# Shaping a minibinder against a polyketide cyclase/dehydrase

The binder covers a stretch of β-sheet on a polyketide cyclase/dehydrase from Hyphomicrobiales. On this surface, valine, leucine and phenylalanine side chains lie among charged glutamates, arginines and a lysine. The binder is an 84-residue miniprotein that meets the sheet with two helices.

Target sequence: MTTIVETTRIAERPDALWHEIGRFGAVGEWHPLLDKVESEGEREGCRRTAEAKDGSRQTERLFETDAEQHFYRYGIESTTMPVRDYVAEFKVQDNHDGTSTVVWLAEFQPEADEPKATEAIRDFLRTGLNNLAAVHGK

Starting binder sequence: SDRIAEALEVYRVILDFNRRAYNYANRRLRRARRAGDRAEERELRAAKASHKERSAFFRPRYEQLEREYAAHSRGGHSGFERDQ

Backbone model:
Amino acid sequence: MTTIVETTRIAERPDALWHEIGRFGAVGEWHPLLDKVESEGEREGCRRTAEAKDGSRQTERLFETDAEQHFYRYGIESTTMPVRDYVAEFKVQDNHDGTSTVVWLAEFQPEADEPKATEAIRDFLRTGLNNLAAVHGK
Amino acid sequence: SDRIAEALEVYRVILDFNRRAYNYANRRLRRARRAGDRAEERELRAAKASHKERSAFFRPRYEQLEREYAAHSRGGHSGFERDQ
């Protein structure tokens, strides 16, 4: 079981930031590697289909969302990556100083090409968070 | 010291994730049992056990690192020292 944690600090209050980025379907609005994201909705059990600029596609299912604690957790239902049991969580943490830390965690069981799949997942999470920091101010 | 603090935050994030996921799986498990959904019940028991096992793996590592961090901070002159 591999666990990846990526974080970035953003100069916005947690409530305000969550309003902008906390919807399950919103990831395509801010992630620079995604061309198109379509979501069935924002309820637990809803799916999103993400199409990356490199043509790869993934279908993900929303497990839990919590607007008060500012997190959502989801899993991959279909992927070409050699991983299974993929679960991820996206969270906005309160730094208690008017700023937030965005936390993106992924946990998965590698099957083959583990260093390559792990590197690709880490790069995807980090690239997204770096763009959020650039857009929302640090 | 920066590396210890970064590692401590990483472990805390992992532990919090597994705790939230465990609690959710447990709530869903109670619903699945009431509904008689044996397949969902089996899945949720497995998820619950996995998150518990992950927490048990990371918690002692976090606690050891937390002790190291506290020892590192005793030489500092911060406002959270005993005069509070």
């Amino acid at each position: 079981m591999t666990t990846i944690v990526e974080t970035t600090r953003i100069a916005e209050r947690p409530d305000a930031l969550w309003h902008e980025i906390g919807r399950f379907g919103a990831v395509g609005e801010w992630h620079p590697l995604l061309d198109k994201v379509e979501s069935e909705g924002e309820r637990e059990g809803c799916r999103r289909t993400a199409e990356a600029k490199d043509g790869s596609r993934q279908t993900e299912r929303l497990f839990e969302t919590d607007a008060e604690q500012h997190f959502y957790r989801y899993g991959i239902e279909s992927t070409t990556m050699p991983v299974r049991d993929y679960v991820a969580e996206f969270k906005v943490q309160d730094n208690h100083d008017g700023t937030s830390t965005v936390v993106w965690l992924a946990e998965f069981q590698p099957e083959a090409d583990e260093p390559k799949a792990t590197e690709a997942i880490r790069d995807f999470l980090r690239t997204g968070l770096n763009n959020l920091a650039a857009v929302h101010g640090k | 010291s920066d590396r210890i603090a970064e590692a401590l935050e990483v472990y805390r994030v992992i532990l919090d994730f597994n705790r939230r996921a465990y609690n959710y799986a447990n709530r869903r498990l109670r619903r699945a049992r009431r509904a008689g959904d044996r397949a969902e019940e089996r899945e949720l028991r497995a998820a619950k056990a996995s998150h518990k096992e992950r927490s048990a793996f990371f918690r002692p590592r976090y606690e050891q690192l937390e002790r190291e961090y506290a020892a590192h901070s005793r030489g500092g002159h911060s406002g959270f020292e005993r005069d509070q």

All structures and outcomes here come from computation, and none has been measured. Each mutant is made from the running best, initially the starting design, and compared with it. Residues belong to the binder unless identified as the target's.

## Y24->V and R54->Y

Y24, on helix 1, rests against target E44, F63 and E64, hydrogen-bonding to the target's E44 and F63 backbone. R54, on helix 2, touches target M1, hydrogen-bonds to target T3 and forms a salt bridge with target E107. What follows from Y24->V with R54->Y?

The mutant is strongly disfavored by the calculation, which finds no reliable bound arrangement. Valine lacks tyrosine's reach and hydroxyl, and tyrosine lacks arginine's charge, so either replacement could be responsible.

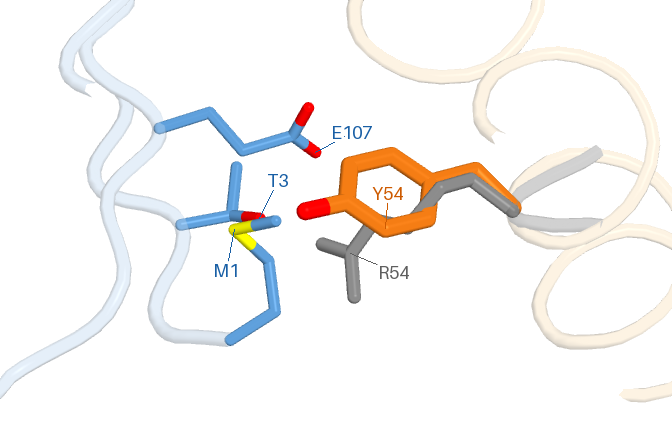
R54->Y overlaid on the earlier pose near target M1, T3 and E107, with the old side chain gray, the new one orange and target residues blue. The close-ups each come from a single predicted structure, whose polar contacts are dashed; the text goes by what most predictions agree on, which may be fewer bonds.

## E81->Q

E81, near the end of helix 2, has no lasting contact with the target. Does removing its charge with E81->Q matter?

The replacement is predicted to be neutral. Q81 also stays clear of the target, which probably explains the result, although R20 stops touching target K91. The running best is unchanged.

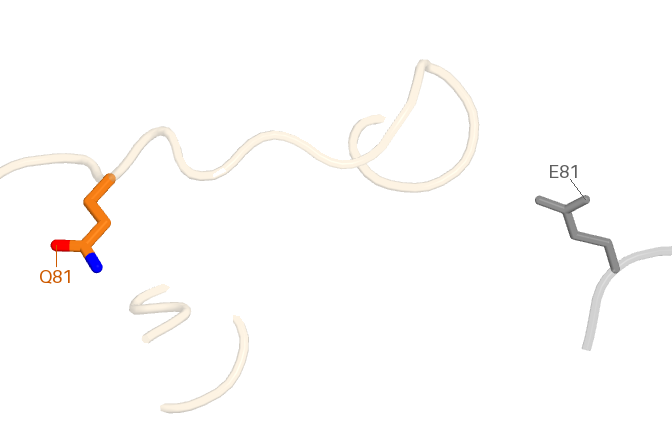
E81->Q, with the old binder overlaid on the new pose and no target residue near enough to draw.

## E9->Q and R20->Q

On helix 1, E9 only grazes target Q93. R20 lies against target F71 and K91 and forms a salt bridge with target E89, close to the positive charges of target R73 and K91. How does the binder fare with glutamine at both positions?

It is predicted to bind far worse. Q9 makes no stable contact, while Q20 hydrogen-bonds to target R73. Elsewhere, E43 pairs with target R61 and A21 leaves target R73. Losing the bridge to target E89 is the likeliest cost, though the two replacements are not separated.

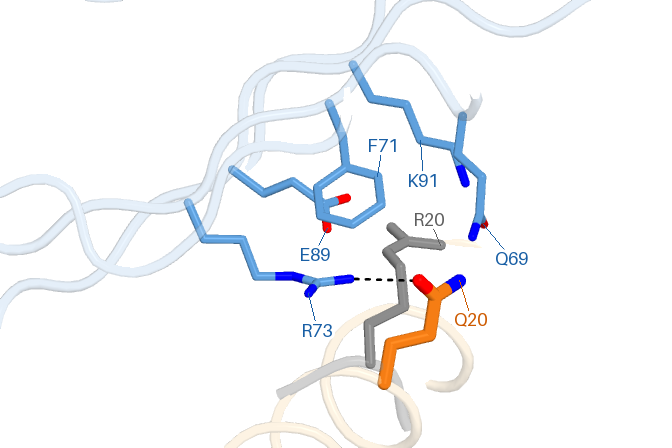
R20->Q among target F71, R73, E89 and K91.

## R20->K and Y24->H

R20 pairs with target E89, and Y24 hydrogen-bonds to target E44 and the backbone of target F63. What happens with lysine at 20 and histidine at 24?

Predicted binding is about the same, and the starting design remains the running best. K20 keeps the salt bridge and the contact with target F71, while H24 keeps both hydrogen bonds and touches target E64. D16 gains a bridge to target K91 but also approaches the like charge of target E89. Both replacements seem to preserve the essential chemistry: a positive charge at 20 and a hydrogen-bonding ring at 24.

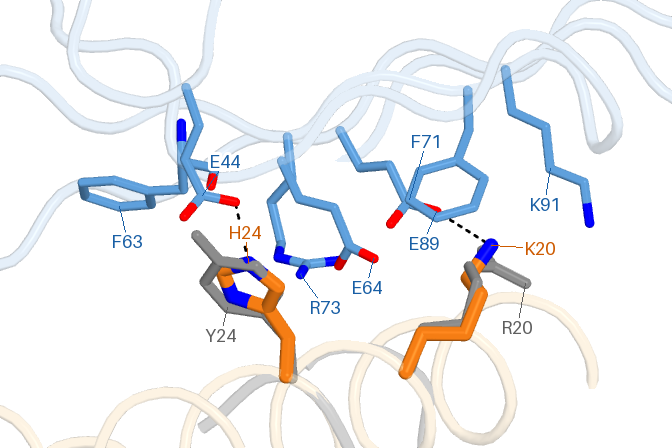
R20->K and Y24->H with target E44, F63, E64, F71 and E89.

## R12->E and F17->Y

R12 on helix 1 brushes target Q93. F17, further along, sits amid target R73, V87, E89, L105 and E107. What is the effect of R12->E together with F17->Y?

The pair is predicted to impair binding severely. E12 has no persistent partner, and Y17 hydrogen-bonds to target E107 but loses target V87. R20 also loses its packing against target K91, as does Y24 against target E44. The added hydroxyl may unseat the ring, although the charge reversal at 12 could contribute.

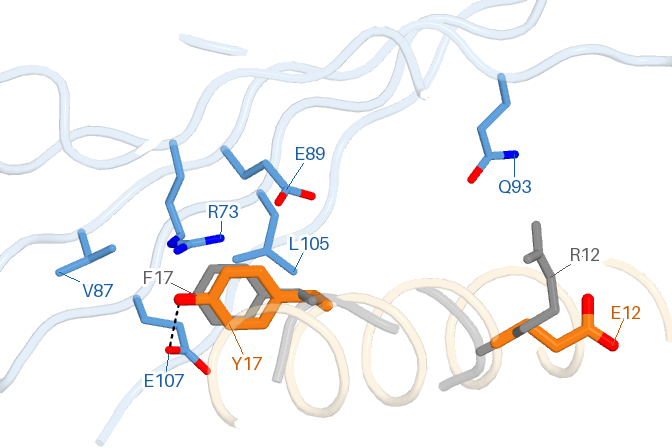
F17->Y and R12->E with target R73, V87, E89, Q93, L105 and E107.

## R12->Q and I14->M

I14 on helix 1 covers target T3 and V5, whereas R12 just reaches target Q93. How does the calculation treat R12->Q with I14->M?

This mutant is a much poorer predicted binder. Q12 makes no lasting contact, M14 touches only target T3, and R20 moves away from target K91. These modest changes do not explain so large an effect. The longer, unbranched methionine may fit poorly, or R12 may matter more than its contact suggests.

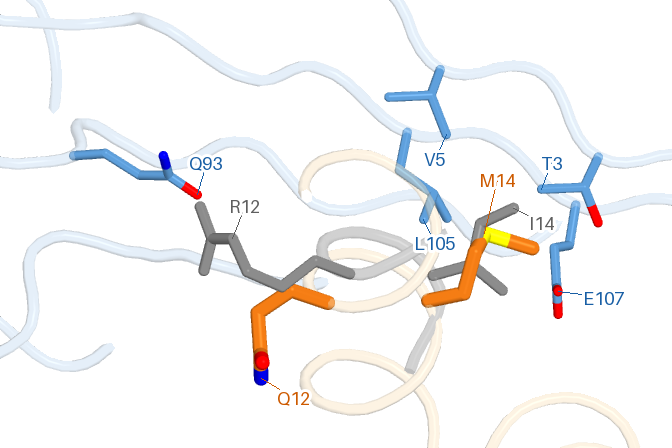
I14->M and R12->Q with target T3, V5 and Q93.

## Y24->E and R27->N

Y24 lies against target E44, F63 and E64, and one helical turn later R27 forms a salt bridge with target E64. What comes of Y24->E and R27->N?

The combination is predicted to be highly deleterious. E24 still touches target E64, but puts a negative charge beside both target glutamates, and N27 finds no partner. Repulsion and the lost salt bridge probably add together at this acidic patch.

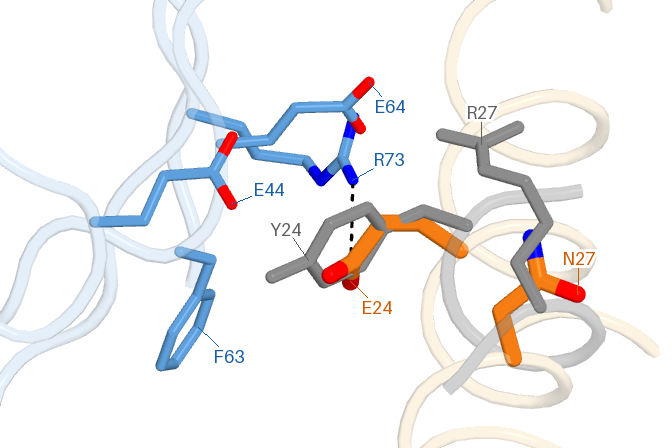
Y24->E and R27->N near target E44, F63, E64 and R73.

## Y24->R and R54->W

Y24 faces that acidic patch, while R54 engages target M1, T3 and E107. Suppose they become arginine and tryptophan, respectively: what then?

The calculation strongly disfavors the mutant and cannot place it on the target with confidence. Arginine at 24 would suit the local charge but lacks an aromatic ring, and tryptophan at 54 cannot form a salt bridge. Either loss might account for the result.

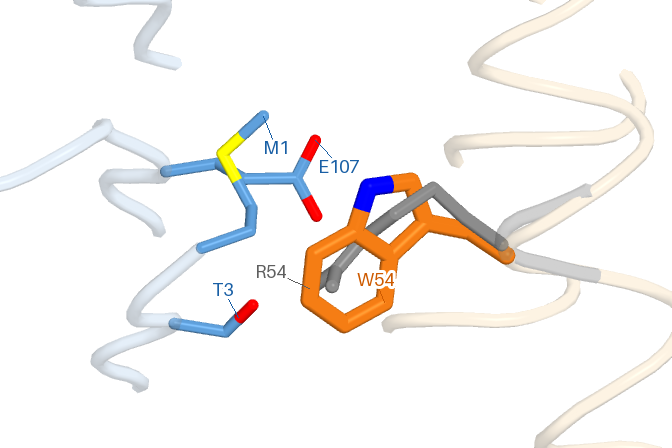
R54->W overlaid on the earlier pose, beside target M1, T3 and E107.

## F17->N and A21->L

F17 spreads across the middle of the site, including target V87 and L105, and both it and A21 on helix 1 touch target R73. What do F17->N and A21->L do?

They are predicted to impair binding greatly. No dependable pose emerges, so the new contacts are unknown. A small polar asparagine probably cannot replace the ring's nonpolar surface, and leucine may crowd the space beside target R73.

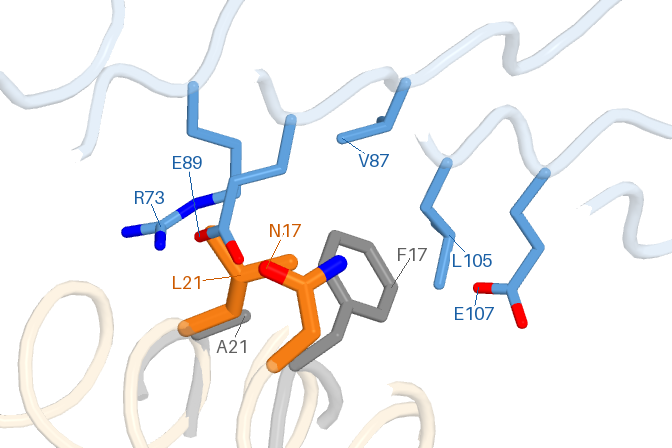
F17->N and A21->L overlaid on the earlier pose, with target R73, V87, E89, L105 and E107.

## A21->Y

The methyl group of A21 touches only target R73. How does A21->Y fare by itself?

The mutant is predicted to bind far worse. Y21 reaches both R73 and V87 on the target, but Y24 loses its hydrogen bond and packing with target E44. A bulky side chain here seems to gain a local contact at the expense of how the neighboring turn of helix sits.

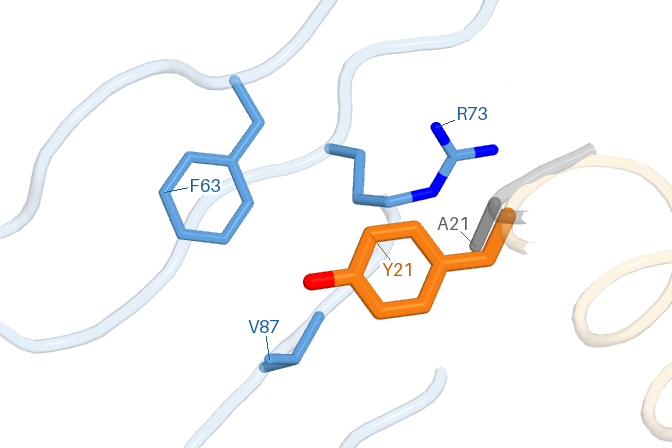
A21->Y beside target F63, R73 and V87.

## E6->Q

E6, early in helix 1, makes no consistent contact with the target. What does E6->Q change?

The calculation neither favors nor disfavors it, and it is not carried forward. Q6 likewise remains off the interface, the probable reason for the indifference. A salt bridge appears between E43 and target R61, with no evident benefit.

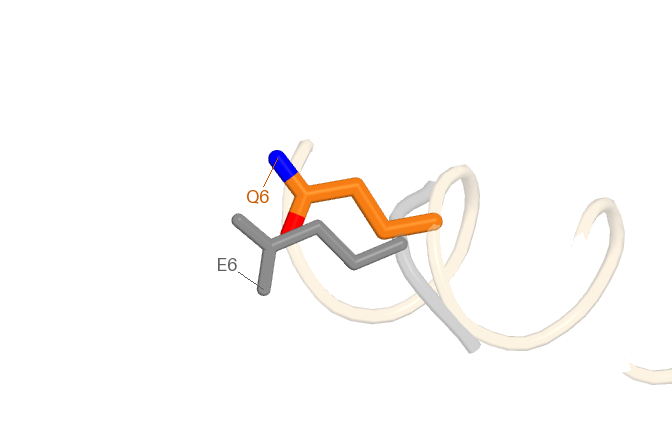
E6->Q, with no target residue close enough to be shown.

## S78->R

S78 lies late in helix 2 and has no regular partner on the target. Does adding length and positive charge through S78->R make a difference?

Predicted binding is essentially unchanged, so the running best keeps its serine. R78 establishes no contact either, presumably because this part of the helix is too far from the target.

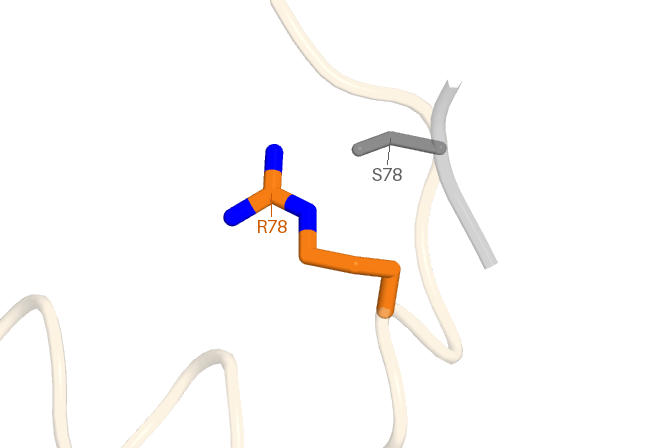
S78->R, with the old binder overlaid on the new pose and no target residue in drawing range.

## H51->D

H51 on helix 2 makes only glancing contact with target E107. What is expected from H51->D?

The replacement is predicted to be severely deleterious, and the binder no longer takes up a well-defined position. The slight original contact does not account for this. Aspartate may repel target E107 or compete with it for R54, and it could also destabilize the helix.

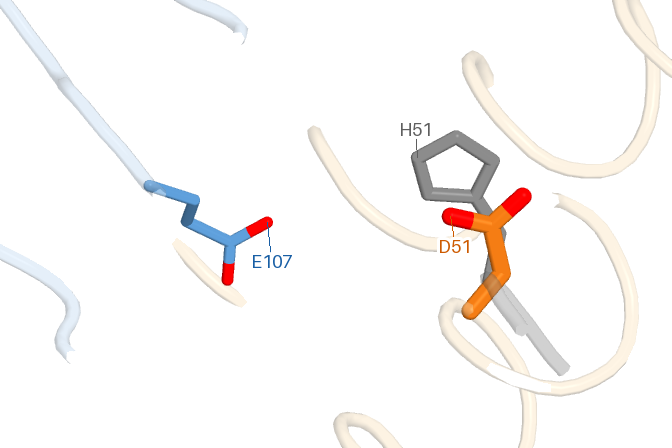
H51->D next to target E107.

## I14->V

I14 rests on target T3 and V5. What happens when I14->V shortens it by one carbon?

This replacement is predicted to be neutral and is not kept. V14 retains target T3 but loses target V5, while E43 pairs with target R61 and R20 stops packing against target K91. Since M14 also loses target V5, that loss is unlikely to explain the earlier mutant's outcome. Methionine's shape or the accompanying R12->Q is a better candidate.

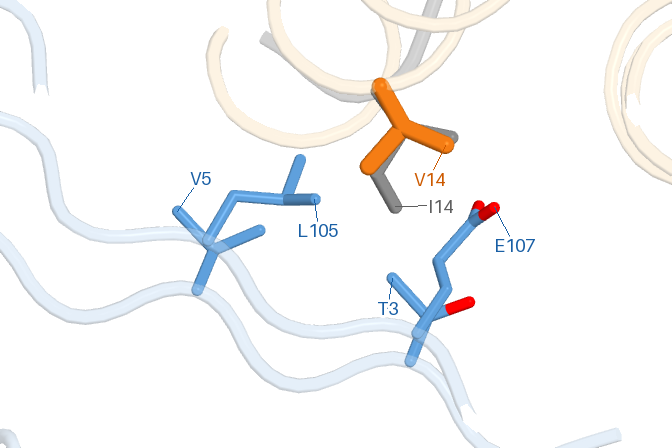
I14->V with target T3, V5, L105 and E107.

## F17->R and R20->Q

F17 touches the target's nonpolar V87 and L105 as well as its charged R73, E89 and E107, and R20 bridges to target E89. How do F17->R and R20->Q turn out together?

The result is a far poorer predicted binder, with no trustworthy pose. Arginine at 17 would bring a charge onto nonpolar side chains and close to target R73, while glutamine at 20 gives up the salt bridge. Both plausibly contribute.

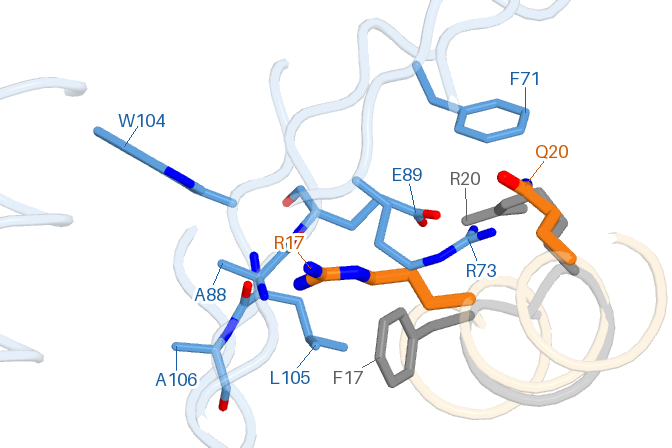
F17->R and R20->Q overlaid on the earlier pose, with target F71, R73, E89 and L105.

## V13->Y and Y24->L

V13 on helix 1 sits against target V5 and V103, and Y24 makes its hydrogen bonds to the target's E44 and F63 backbone. What if position 13 becomes tyrosine and position 24 leucine?

The mutant is heavily disfavored by the calculation. Y13 keeps valine's contacts and adds target T7 and Q93, hydrogen-bonding to the latter. L24 touches only target F63, which R28 now also reaches. R20 loses its packing against target F71 and K91, and A21 leaves target R73. The lost hydrogen bonds at 24 may be the main cost, or the larger residue at 13 may shift the helix.

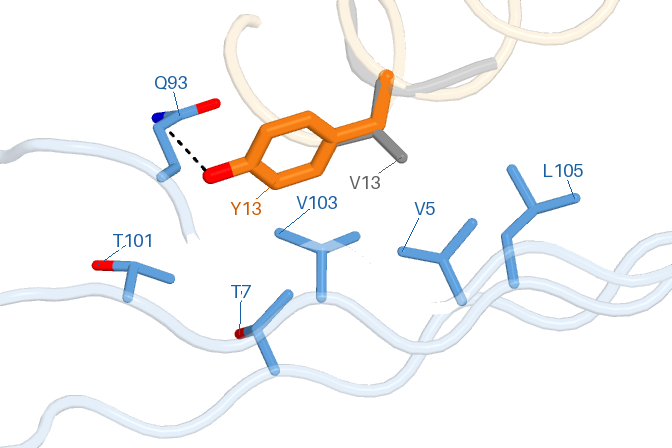
V13->Y among target V5, T7, Q93 and V103.

## E9->S and R20->N

E9 skims target Q93, while R20 contacts target F71, E89 and K91. Where do E9->S and R20->N leave the binder?

It is predicted to bind worse. S9 has no stable contact and N20 scarcely reaches target R73, although R54 gains a hydrogen bond to the backbone of target M1. As with glutamine, a neutral amide at 20 cannot form the salt bridge to target E89, the likely cause. The contacts do not show why this penalty is smaller.

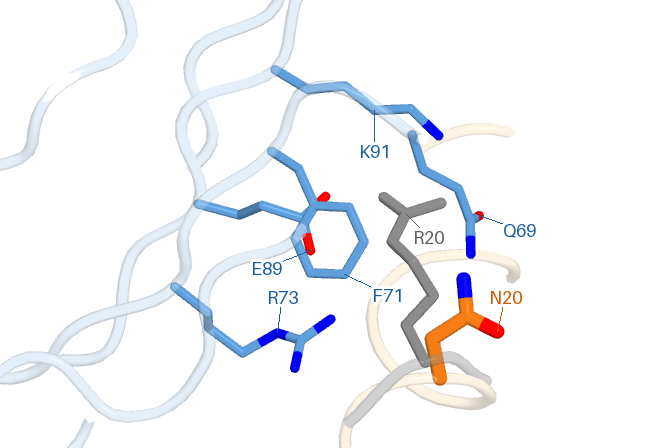
R20->N near target F71, R73, E89 and K91.

## A21->G and Y24->W

A21 touches target R73, and one turn away Y24 lies against target E44, F63 and E64. What results from pairing A21->G with Y24->W?

The mutant is predicted to bind better and becomes the running best. W24 keeps the hydrogen bond to the backbone of target F63 and lies against target F63, E64 and now R73, giving up target E44. G21 hardly meets target R73. R20 is no longer close to that positive charge, and it stops packing against target K91. Removing the methyl group may make room for the broad indole ring, but neither replacement is tested alone.

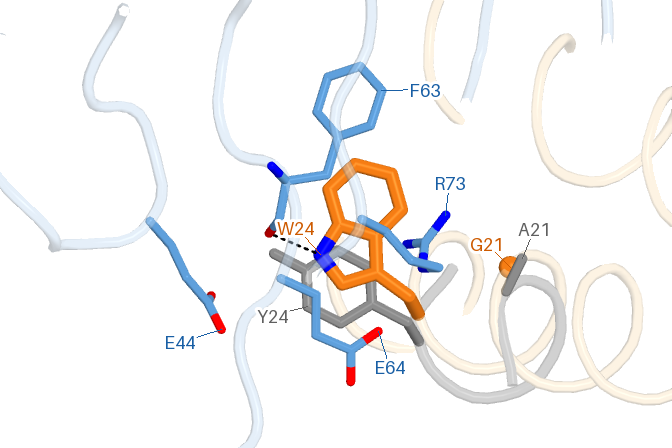
Y24->W and A21->G with target E44, F63, E64 and R73.

## N18->H

In the running best, which now carries G21 and W24, N18 on helix 1 only brushes target E107. What does N18->H do?

It is predicted to be beneficial and is carried forward. H18 hydrogen-bonds to target E107, while F17 ceases to pack against that residue. Histidine reaches slightly farther than asparagine, which probably turns a marginal contact with the carboxylate into a useful one.

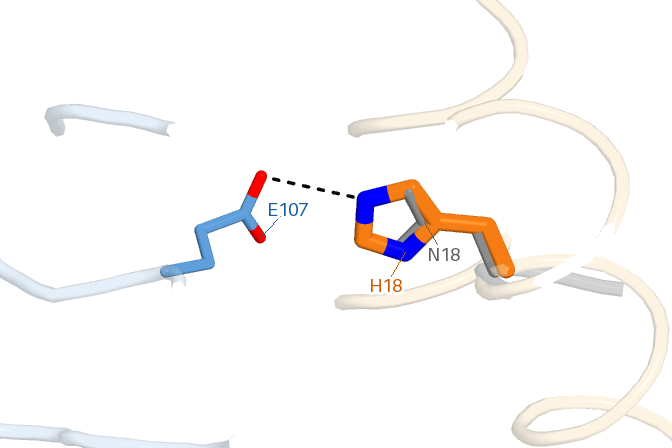
N18->H beside target E107.

## What this target wants from a binder

The best design overall combines N18->H, A21->G and Y24->W. It is a better predicted binder than the start, and its confidently modelled interface also includes salt bridges from R28 to target E44 and from E43 to target R61.

Final binder sequence: SDRIAEALEVYRVILDFHRRGYNWANRRLRRARRAGDRAEERELRAAKASHKERSAFFRPRYEQLEREYAAHSRGGHSGFERDQ

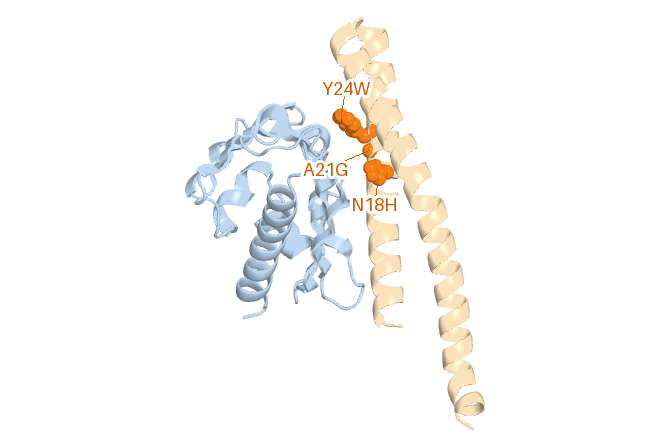
The whole final complex, with the target pale blue, the binder pale orange and side chains that differ from the start as orange spheres.

The predictions favor a helix 1 that lays compact nonpolar side chains at 10, 13 and 14 over target T3, V5 and V103, with isoleucine or valine acceptable at 14. They favor phenylalanine at 17, over target V87 and L105, flanked by histidine at 18 for target E107 and arginine or lysine at 20 for target E89.

Further along, they favor a very small residue at 21 and a ring at 24 that can donate a hydrogen bond to the backbone of target F63, with glycine and tryptophan the best pairing tried. Arginines at 27, 28 and 54 complement target E64, E44 and E107, respectively, although their individual contributions are not isolated.

The clearest things to avoid, each strongly disfavored alone, are tyrosine at 21 and aspartate at 51. Paired replacements also argue against a more polar residue at 17, a neutral amide at 20, an aliphatic or acidic residue at 24, and an aromatic one at 54. The replacements tried away from the interface, at 6, 78 and 81, leave predicted binding about where it is.